Target, a type II toxin-antitoxin system RelE/ParE family toxin from Alphaproteobacteria: MALPLVSSFSYYGESDAGAIKSDVKNTYDAGTSRLKARTLSRLKILAGLPRSQWHEGYFKKLSGACEGLWEIRFEADNVQQRPLGFHISDSEFVILYWAREKGDKFVPKKACEIALRRKAQVLNNGNLKHALWLALE

Starting binder, a nanobody of 118 residues: QVQLVETGGGLVQAGGSLRLSCATSGFTFSSKFMGWYRQAPGKERELVASITSRGRARYADSVKGRFTISRDNAKNTISLEMNSLKPDDTAVYYCNIIEDFFGRAKNWGQGTQVTVSS

A model of the two together, with the target as the first chain:
Amino acid sequence: MALPLVSSFSYYGESDAGAIKSDVKNTYDAGTSRLKARTLSRLKILAGLPRSQWHEGYFKKLSGACEGLWEIRFEADNVQQRPLGFHISDSEFVILYWAREKGDKFVPKKACEIALRRKAQVLNNGNLKHALWLALE
Amino acid sequence: QVQLVETGGGLVQAGGSLRLSCATSGFTFSSKFMGWYRQAPGKERELVASITSRGRARYADSVKGRFTISRDNAKNTISLEMNSLKPDDTAVYYCNIIEDFFGRAKNWGQGTQVTVSS
């Protein structure tokens, strides 16, 4: 059975006095214009393309200690960017933690542990995920 | 110079409906992604509905199924139809240009007050 296309993205964040605090947002904001552009482009590709047009350079299901997670894959700022997340529904993907990869290992080493804890938190409390307002034409 | 003028707010009982309107000027409206934000007392402004230049709408979970955003490129306006209103929807409502995919914006108007009584 083919999975539906991902039509929306969300990100992990904690509300504090009405403000959203999110290391996902902070990592994006600290990036160069090139990182921001490549992030947007990769999310648009994932939201808009049939799986037959994907390859493992874009999007990969994780296994082992990281089972239950997926990684979004792209290079920016001379670093392999690895936002980690999961499908909360057939059409919605939640970015839980913005990891990076060096030498075939996640940085930080606890990236999957953090993301899996956040996955459990989001499933129990919808106030811990927030919409990404991706401009899909 | 960007101008954003919100109208249509008021006092309504829970379960009621309101329709907000936003008149815009000072930018190329038809190419912009637009949104409705709200700010309740003591809280940060939050984006609750967005609409792309081609008319594709998206909603925050808290309003999905109850609110409908629309745009009229000929009149340079956006609207928000709000149904099944709850006391938690009480806020000042603002329209704006969505500047990035976290929903940030500039150039705020005065907003329009929506008050939902229990």
């Amino acid at each position: 059975m083919a999975l539906p296309l991902v039509s929306s993205f969300s990100y992990y964040g904690e509300s504090d006095a009405g403000a959203i605090k999110s290391d996902v947002k902070n990592t994006y904001d600290a990036g160069t214009s090139r990182l921001k552009a490549r992030t947007l482009s990769r999310l648009k590709i994932l939201a808009g393309l049939p799986r037959s047009q994907w390859h493992e350079g874009y999007f990969k299901k994780l296994s082992g200690a990281c089972e239950g997670l997926w990684e979004i894959r792209f290079e920016a700022d001379n670093v392999q960017q690895r936002p980690l997340g999961f499908h909360i529904s057939d059409s919605e993907f939640v970015i839980l933690y913005w990891a990076r990869e060096k030498g075939d290992k996640f940085v930080p080493k606890k990236a999957c542990e953090i993301a899996l804890r956040r996955k459990a938190q989001v499933l129990n409390n919808g106030n811990l995920k927030h919409a990404l307002w991706l401009a899909l034409e | 110079q960007v101008q954003l003028v919100e109208t249509g707010g008021g006092l309504v009982q829970a379960g009621g409906s309101l329709r907000l309107s936003c008149a815009t000027s000072g930018f190329t409206f038809s190419s912009k992604f637009m949104g409705w934000y709200r700010q309740a007392p003591g809280k940060e402004r939050e984006l609750v509905a967005s609409i792309t230049s081609r008319g594709r709408a998206r909603y925050a979970d808290s309003v999905k199924g109850r609110f409908t955003i629309s745009r009229d490129n000929a009149k340079n306006t956006i609207s928000l139809e709000m149904n099944s209103l709850k006391p938690d929807d009480t806020a000042v409502y603002y329209c704006n240009i969505i500047e990035d995919f976290f929903g940030r914006a500039k150039n705020w108007g005065q907003g329009t007050q929506v008050t939902v009584s229990s």

The site centered on the target's C-terminal loop, Leu132 to Glu137, with a neighboring strand (Ser8 to Tyr11) and a helix bearing Lys25, Tyr28 and Asp29. The binder's CDR1 and CDR2 met the loop, while CDR3 lay against both loop and helix. Residues are numbered sequentially along each chain, without an antibody numbering scheme. All structures and binding outcomes were computed, and none was measured experimentally.

## Design 1

Given Phe101 to Arg in CDR3, the binder was expected to bind less well than the starting design. Phe101 had packed against the target's Tyr28 and Leu132 and shared a backbone hydrogen bond with Trp133. The variant settled in a different pose, with Arg101 forming salt bridges to the target's Glu71 and Glu101. The original hydrophobic patch probably could not accommodate a charge.

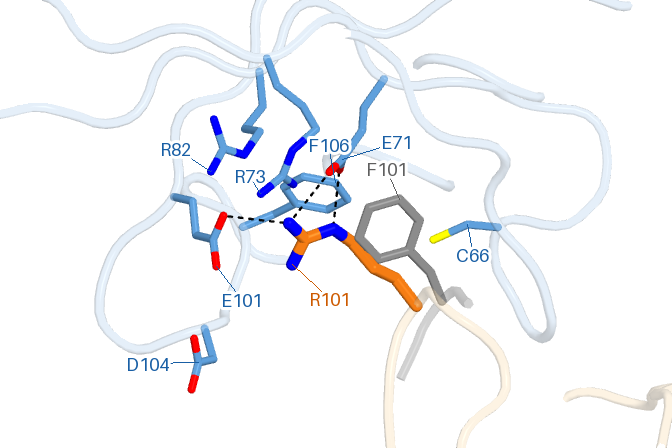
Phe101 to Arg near target Glu71, Arg73, Arg82 and Glu101, with the old binder laid onto the new pose (old side chain gray, new orange, target residues blue). Dashes in these pictures mark polar contacts in a single prediction; the discussion ignores those that don't recur across predictions.

## Design 2

For Gly103 to Ile in CDR3, predicted affinity was far below that of the starting design. Gly103 had only grazed the target's Trp133, and the variant had no reliable pose. A branched side chain may have crowded the loop or restricted its backbone.

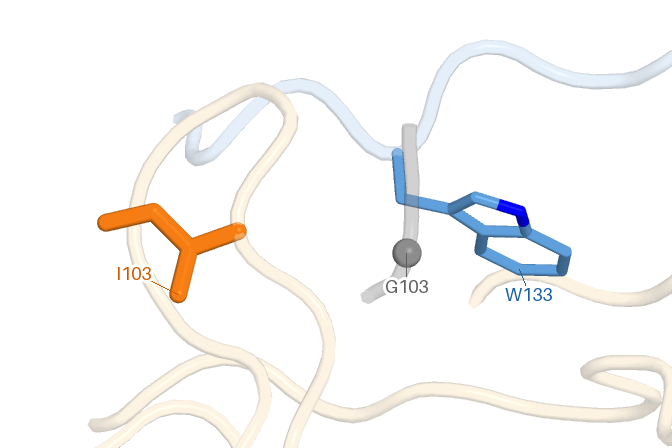
Gly103 to Ile beside target Trp133, with the variant laid onto the earlier pose.

## Design 3

With Phe33 to Leu in CDR1 and Arg58 to Thr in CDR2, predicted affinity rose. Leu33 still packed against the target's Ala135 but no longer reached Glu137, against which the binder's Thr52 and Arg56 now packed. Thr58 kept contact with Trp133 but lost arginine's packing on Ser8 and its hydrogen bonds to the Phe9 and Leu132 backbone. This comparison could not apportion the gain. Both substitutions were carried forward.

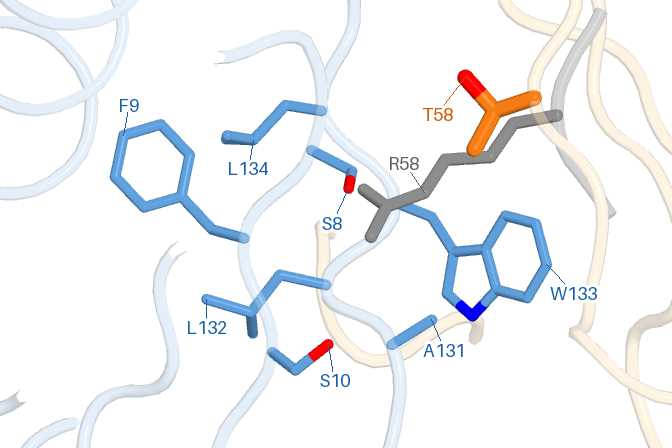
Arg58 to Thr among target Ser8 to Ser10 and Ala131 to Leu134.

## Design 4

Ser50 to Asn in CDR2 was predicted to weaken the interaction relative to design 3, the best design so far. Both side chains packed against the target's Trp133. Elsewhere, the binder's Arg54 stopped packing on Glu137, and its Glu44 gained a hydrogen bond to Ser15. The larger amide may have fitted poorly beside the indole ring.

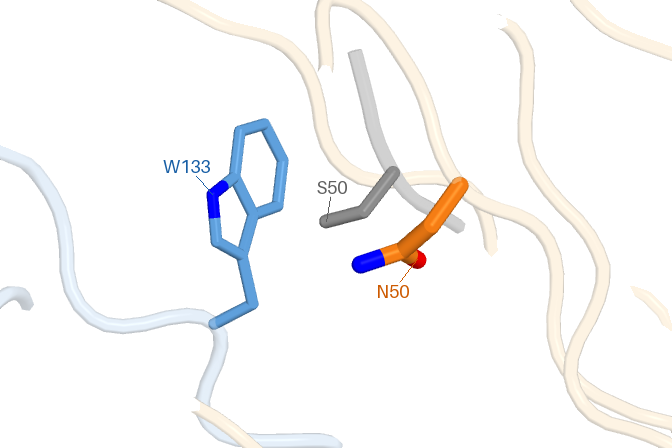
Ser50 to Asn beside target Trp133.

## Design 5

Calculations for Arg56 to Ser in CDR2 with Arg104 to Glu in CDR3 indicated much weaker binding. Arg56 had packed against the target's Leu136 and Glu137, and Arg104 had formed a salt bridge with Asp29 while lying near Lys25. The variant could not be placed with confidence. Removing positive charge beside these acidic residues plausibly contributed, although the two effects were inseparable.

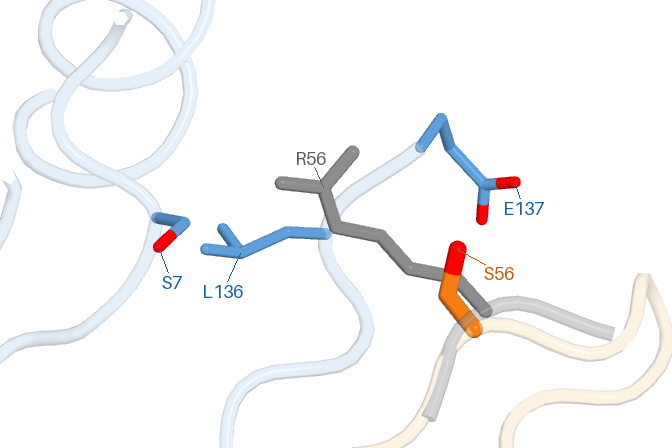
Arg56 to Ser near target Ser7, Leu136 and Glu137.

## Design 6

Given Arg104 to Lys, the variant was expected to bind about as well as design 3. Lysine made no persistent target contact, giving up the salt bridge with Asp29 but also the close approach to the like-charged Lys25. These changes may have offset each other. Arg104 was retained.

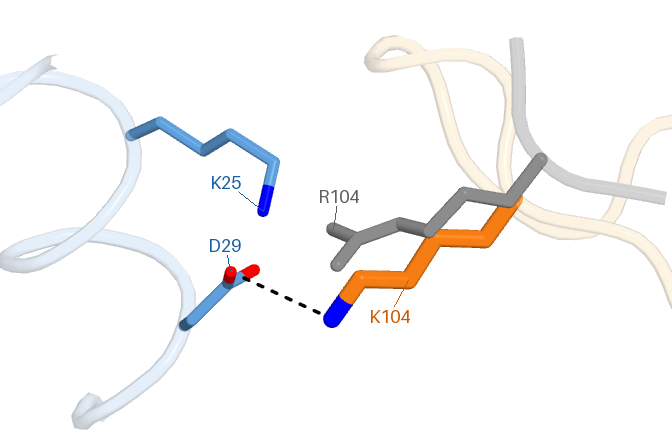
Arg104 to Lys near target Lys25 and Asp29.

## Design 7

For Arg56 to Met with Asp100 to Met in CDR3, predicted affinity dropped sharply. No dependable pose emerged. Methionine could not reproduce the charge of Arg56 beside the target's Glu137. Asp100 had scarcely contacted Trp133 but might have supported the shape of CDR3, so either substitution could have been responsible.

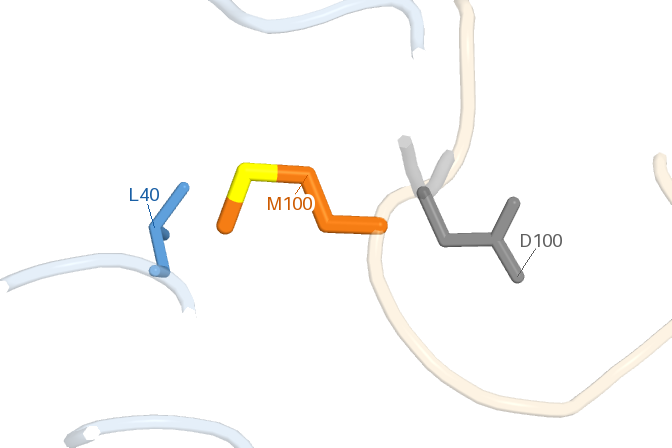
Asp100 to Met near target Leu40, with the variant laid onto the earlier pose.

## Design 8

With Ser53 to Arg in CDR2 and Arg104 to Glu, modelled affinity fell. Arg53, like the serine, made only marginal contact with the target's Glu137. Glu104 exchanged the salt bridge with Asp29 for one with Lys25. The new pairing did not rescue the variant, perhaps because it brought a negative charge near Asp29, though a cost from Arg53 could not be excluded.

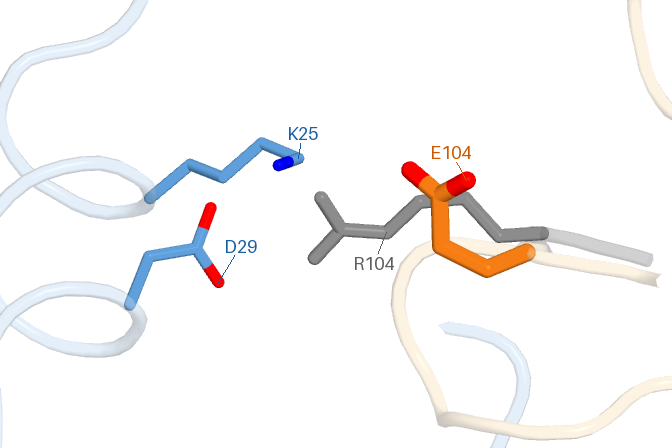
Arg104 to Glu near target Lys25 and Asp29.

## Design 9

Thr58 to Arg, a reversion, was predicted to strengthen the interaction. Threonine had packed only against the target's Trp133. Arginine also reached Ser8 and Ala131 and hydrogen-bonded to Ser10 and the backbone of Phe9 and Leu132, its length apparently letting it bridge strand and loop. This became the best design so far. Because it differed from the start only by Leu33, that substitution accounted for the earlier gain.

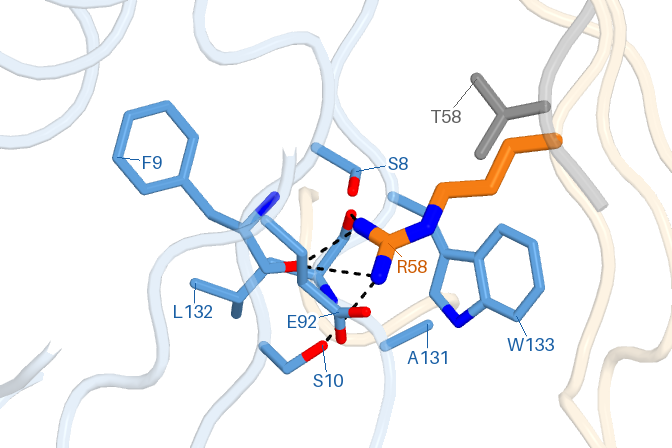
Thr58 to Arg among target Ser8 to Ser10, Glu92 and Ala131 to Trp133.

## Design 10

Calculations for Arg104 to Asn indicated far weaker binding than design 9. The salt bridge with the target's Asp29 became a hydrogen bond, and the binder's Asp100 came close to that same acidic residue. Arg58 also lost its contacts with Ser10 and Ala131. Since lysine had been tolerated without a stable contact, positive charge at position 104 seemed to matter more than any particular bond.

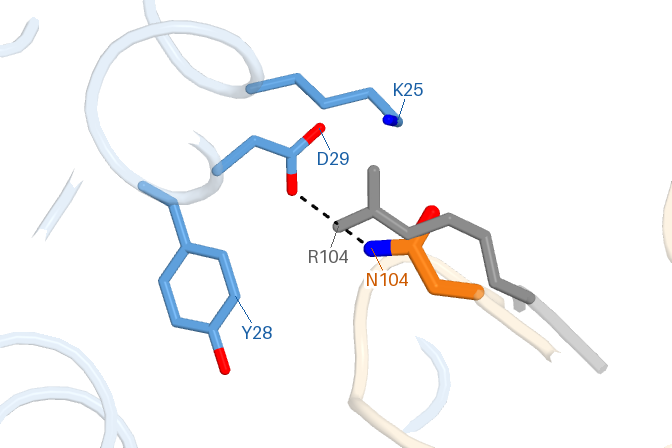
Arg104 to Asn near target Lys25, Tyr28 and Asp29.

## Design 11

Given Tyr59 to Asp in CDR2, the variant was expected to outperform design 9 in binding. Both residues merely brushed the target's Trp133, and the contacts did not explain the gain. Asp59 was carried forward.

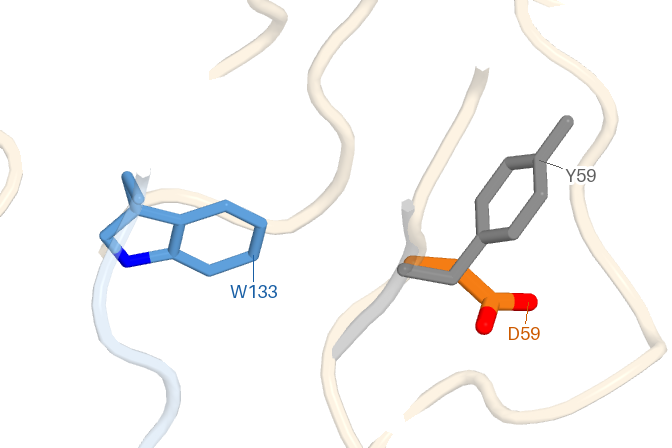
Tyr59 to Asp near target Trp133.

## Design 12

For Phe101 to Met, predicted affinity was higher than that of design 11. Methionine preserved the packing against the target's Tyr28, Leu40, Leu132 and Leu134 and the backbone hydrogen bond with Trp133, but no longer touched Thr39. The binder's Leu33 gained contact with Leu134, while Ser53 lost a backbone hydrogen bond to Glu137. A flexible hydrophobic chain may have fitted this patch more easily than a rigid ring. This became the best design so far.

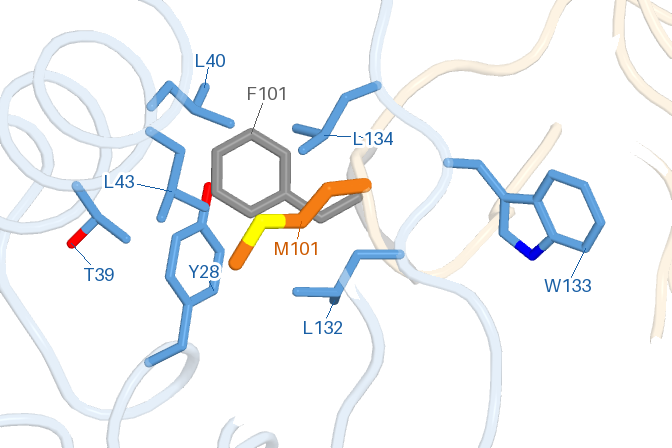
Phe101 to Met among target Tyr28, Thr39, Leu40, Leu43 and Leu132 to Leu134.

## Design 13

With Ser50 to Arg and Arg56 to Trp, predicted affinity fell steeply. Arg50 stayed against the target's Trp133 and added hydrogen bonds to the Leu134 and Leu136 backbone. Trp56 packed against Glu137 but lost arginine's hydrogen bonds to Ser7 and the Glu137 backbone. The binder's Thr52 and Ser53 also lost contacts with Glu137, suggesting that one or both bulky residues disturbed the grip on the target's terminus.

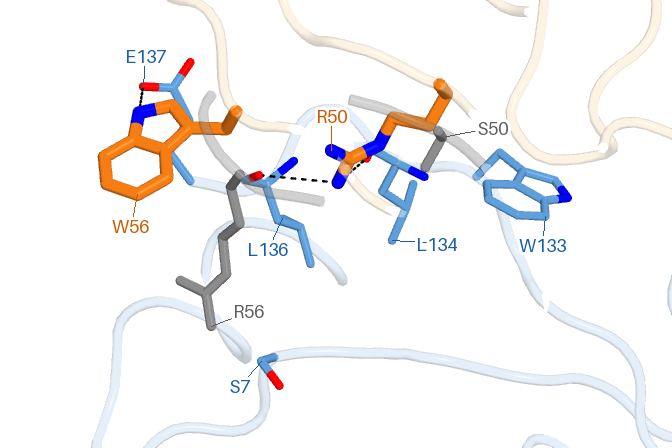
Ser50 to Arg and Arg56 to Trp near target Ser7, Trp133, Leu134, Leu136 and Glu137.

## Design 14

Leu33 to Phe with Ser53 to His was predicted to weaken the interaction greatly. Phe33 packed against the target's Ala135 but not Leu134. His53 held no lasting contact where serine had hydrogen-bonded to Glu137, and the binder's Arg56 lost its bond to that residue's backbone. The result agreed with the earlier preference for Leu33, although histidine may have shared the cost.

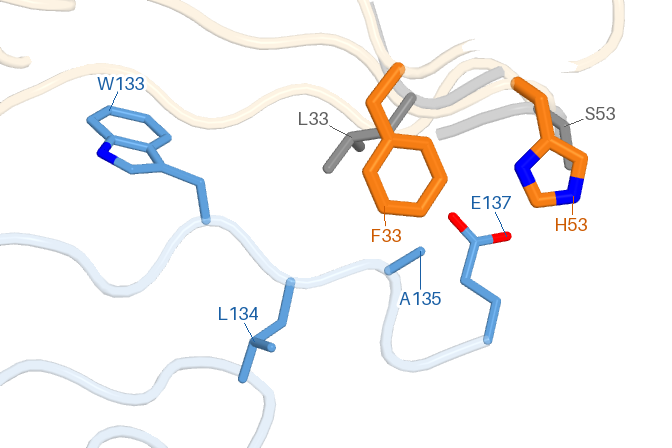
Leu33 to Phe and Ser53 to His near target Trp133, Leu134, Ala135 and Glu137.

## Design 15

Calculations for Gly103 to Ser indicated much weaker binding than design 12. Serine packed against the target's Trp133, which glycine had hardly touched, but the binder's Leu33 lost Leu134, and its framework residues Lys43 and Glu44 lost contacts with Ala17. As with isoleucine, adding a side chain here probably altered how CDR3 sat on the target.

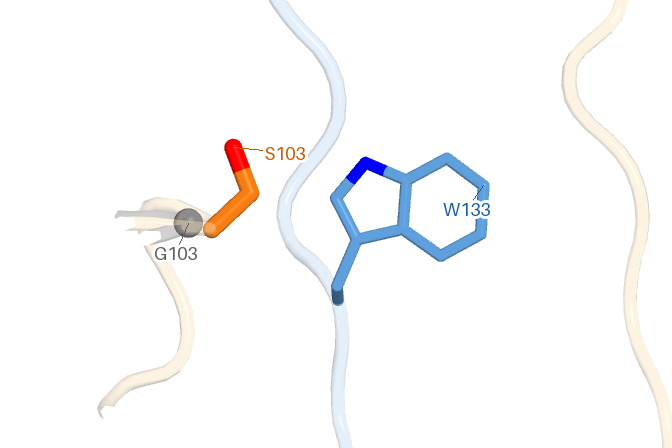
Gly103 to Ser beside target Trp133.

## Final design and preferences of the site

Design 12 was the best overall, combining Phe33 to Leu, Tyr59 to Asp and Phe101 to Met. Its interface was modelled with confidence, and its predicted binding was far stronger than at the start.

Final sequence: QVQLVETGGGLVQAGGSLRLSCATSGFTFSSKLMGWYRQAPGKERELVASITSRGRARDADSVKGRFTISRDNAKNTISLEMNSLKPDDTAVYYCNIIEDMFGRAKNWGQGTQVTVSS

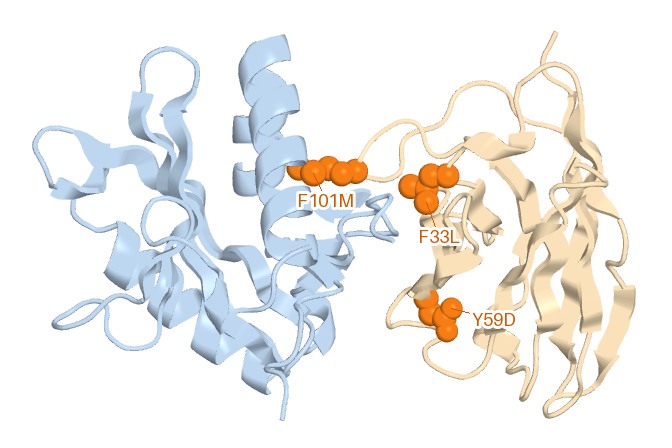
The final complex, with the target pale blue, the binder pale orange and side chains differing from the start as orange spheres.

The predictions favored a hydrophobic core in CDR3, with Met101 against the target's Tyr28, Leu40, Leu132 and Leu134, and Phe102, which was never varied, against Tyr11 and Tyr28. They preferred leucine at binder position 33 beside Leu134 and Ala135, and a long, hydrogen-bonding arginine at 58 between strand and loop. Around the target's Trp133, they favored small residues, Ser50 and especially Gly103, and for unexplained reasons Asp59.

At the polar edges, the predictions favored arginine or lysine at 104 near the target's Asp29, and keeping Ser53 and Arg56 beside Glu137, although those two were only changed alongside other substitutions. They argued against arginine at 101, a side chain at 103, loss of positive charge at 104 and extra bulk at 50, even where the replacement formed new contacts.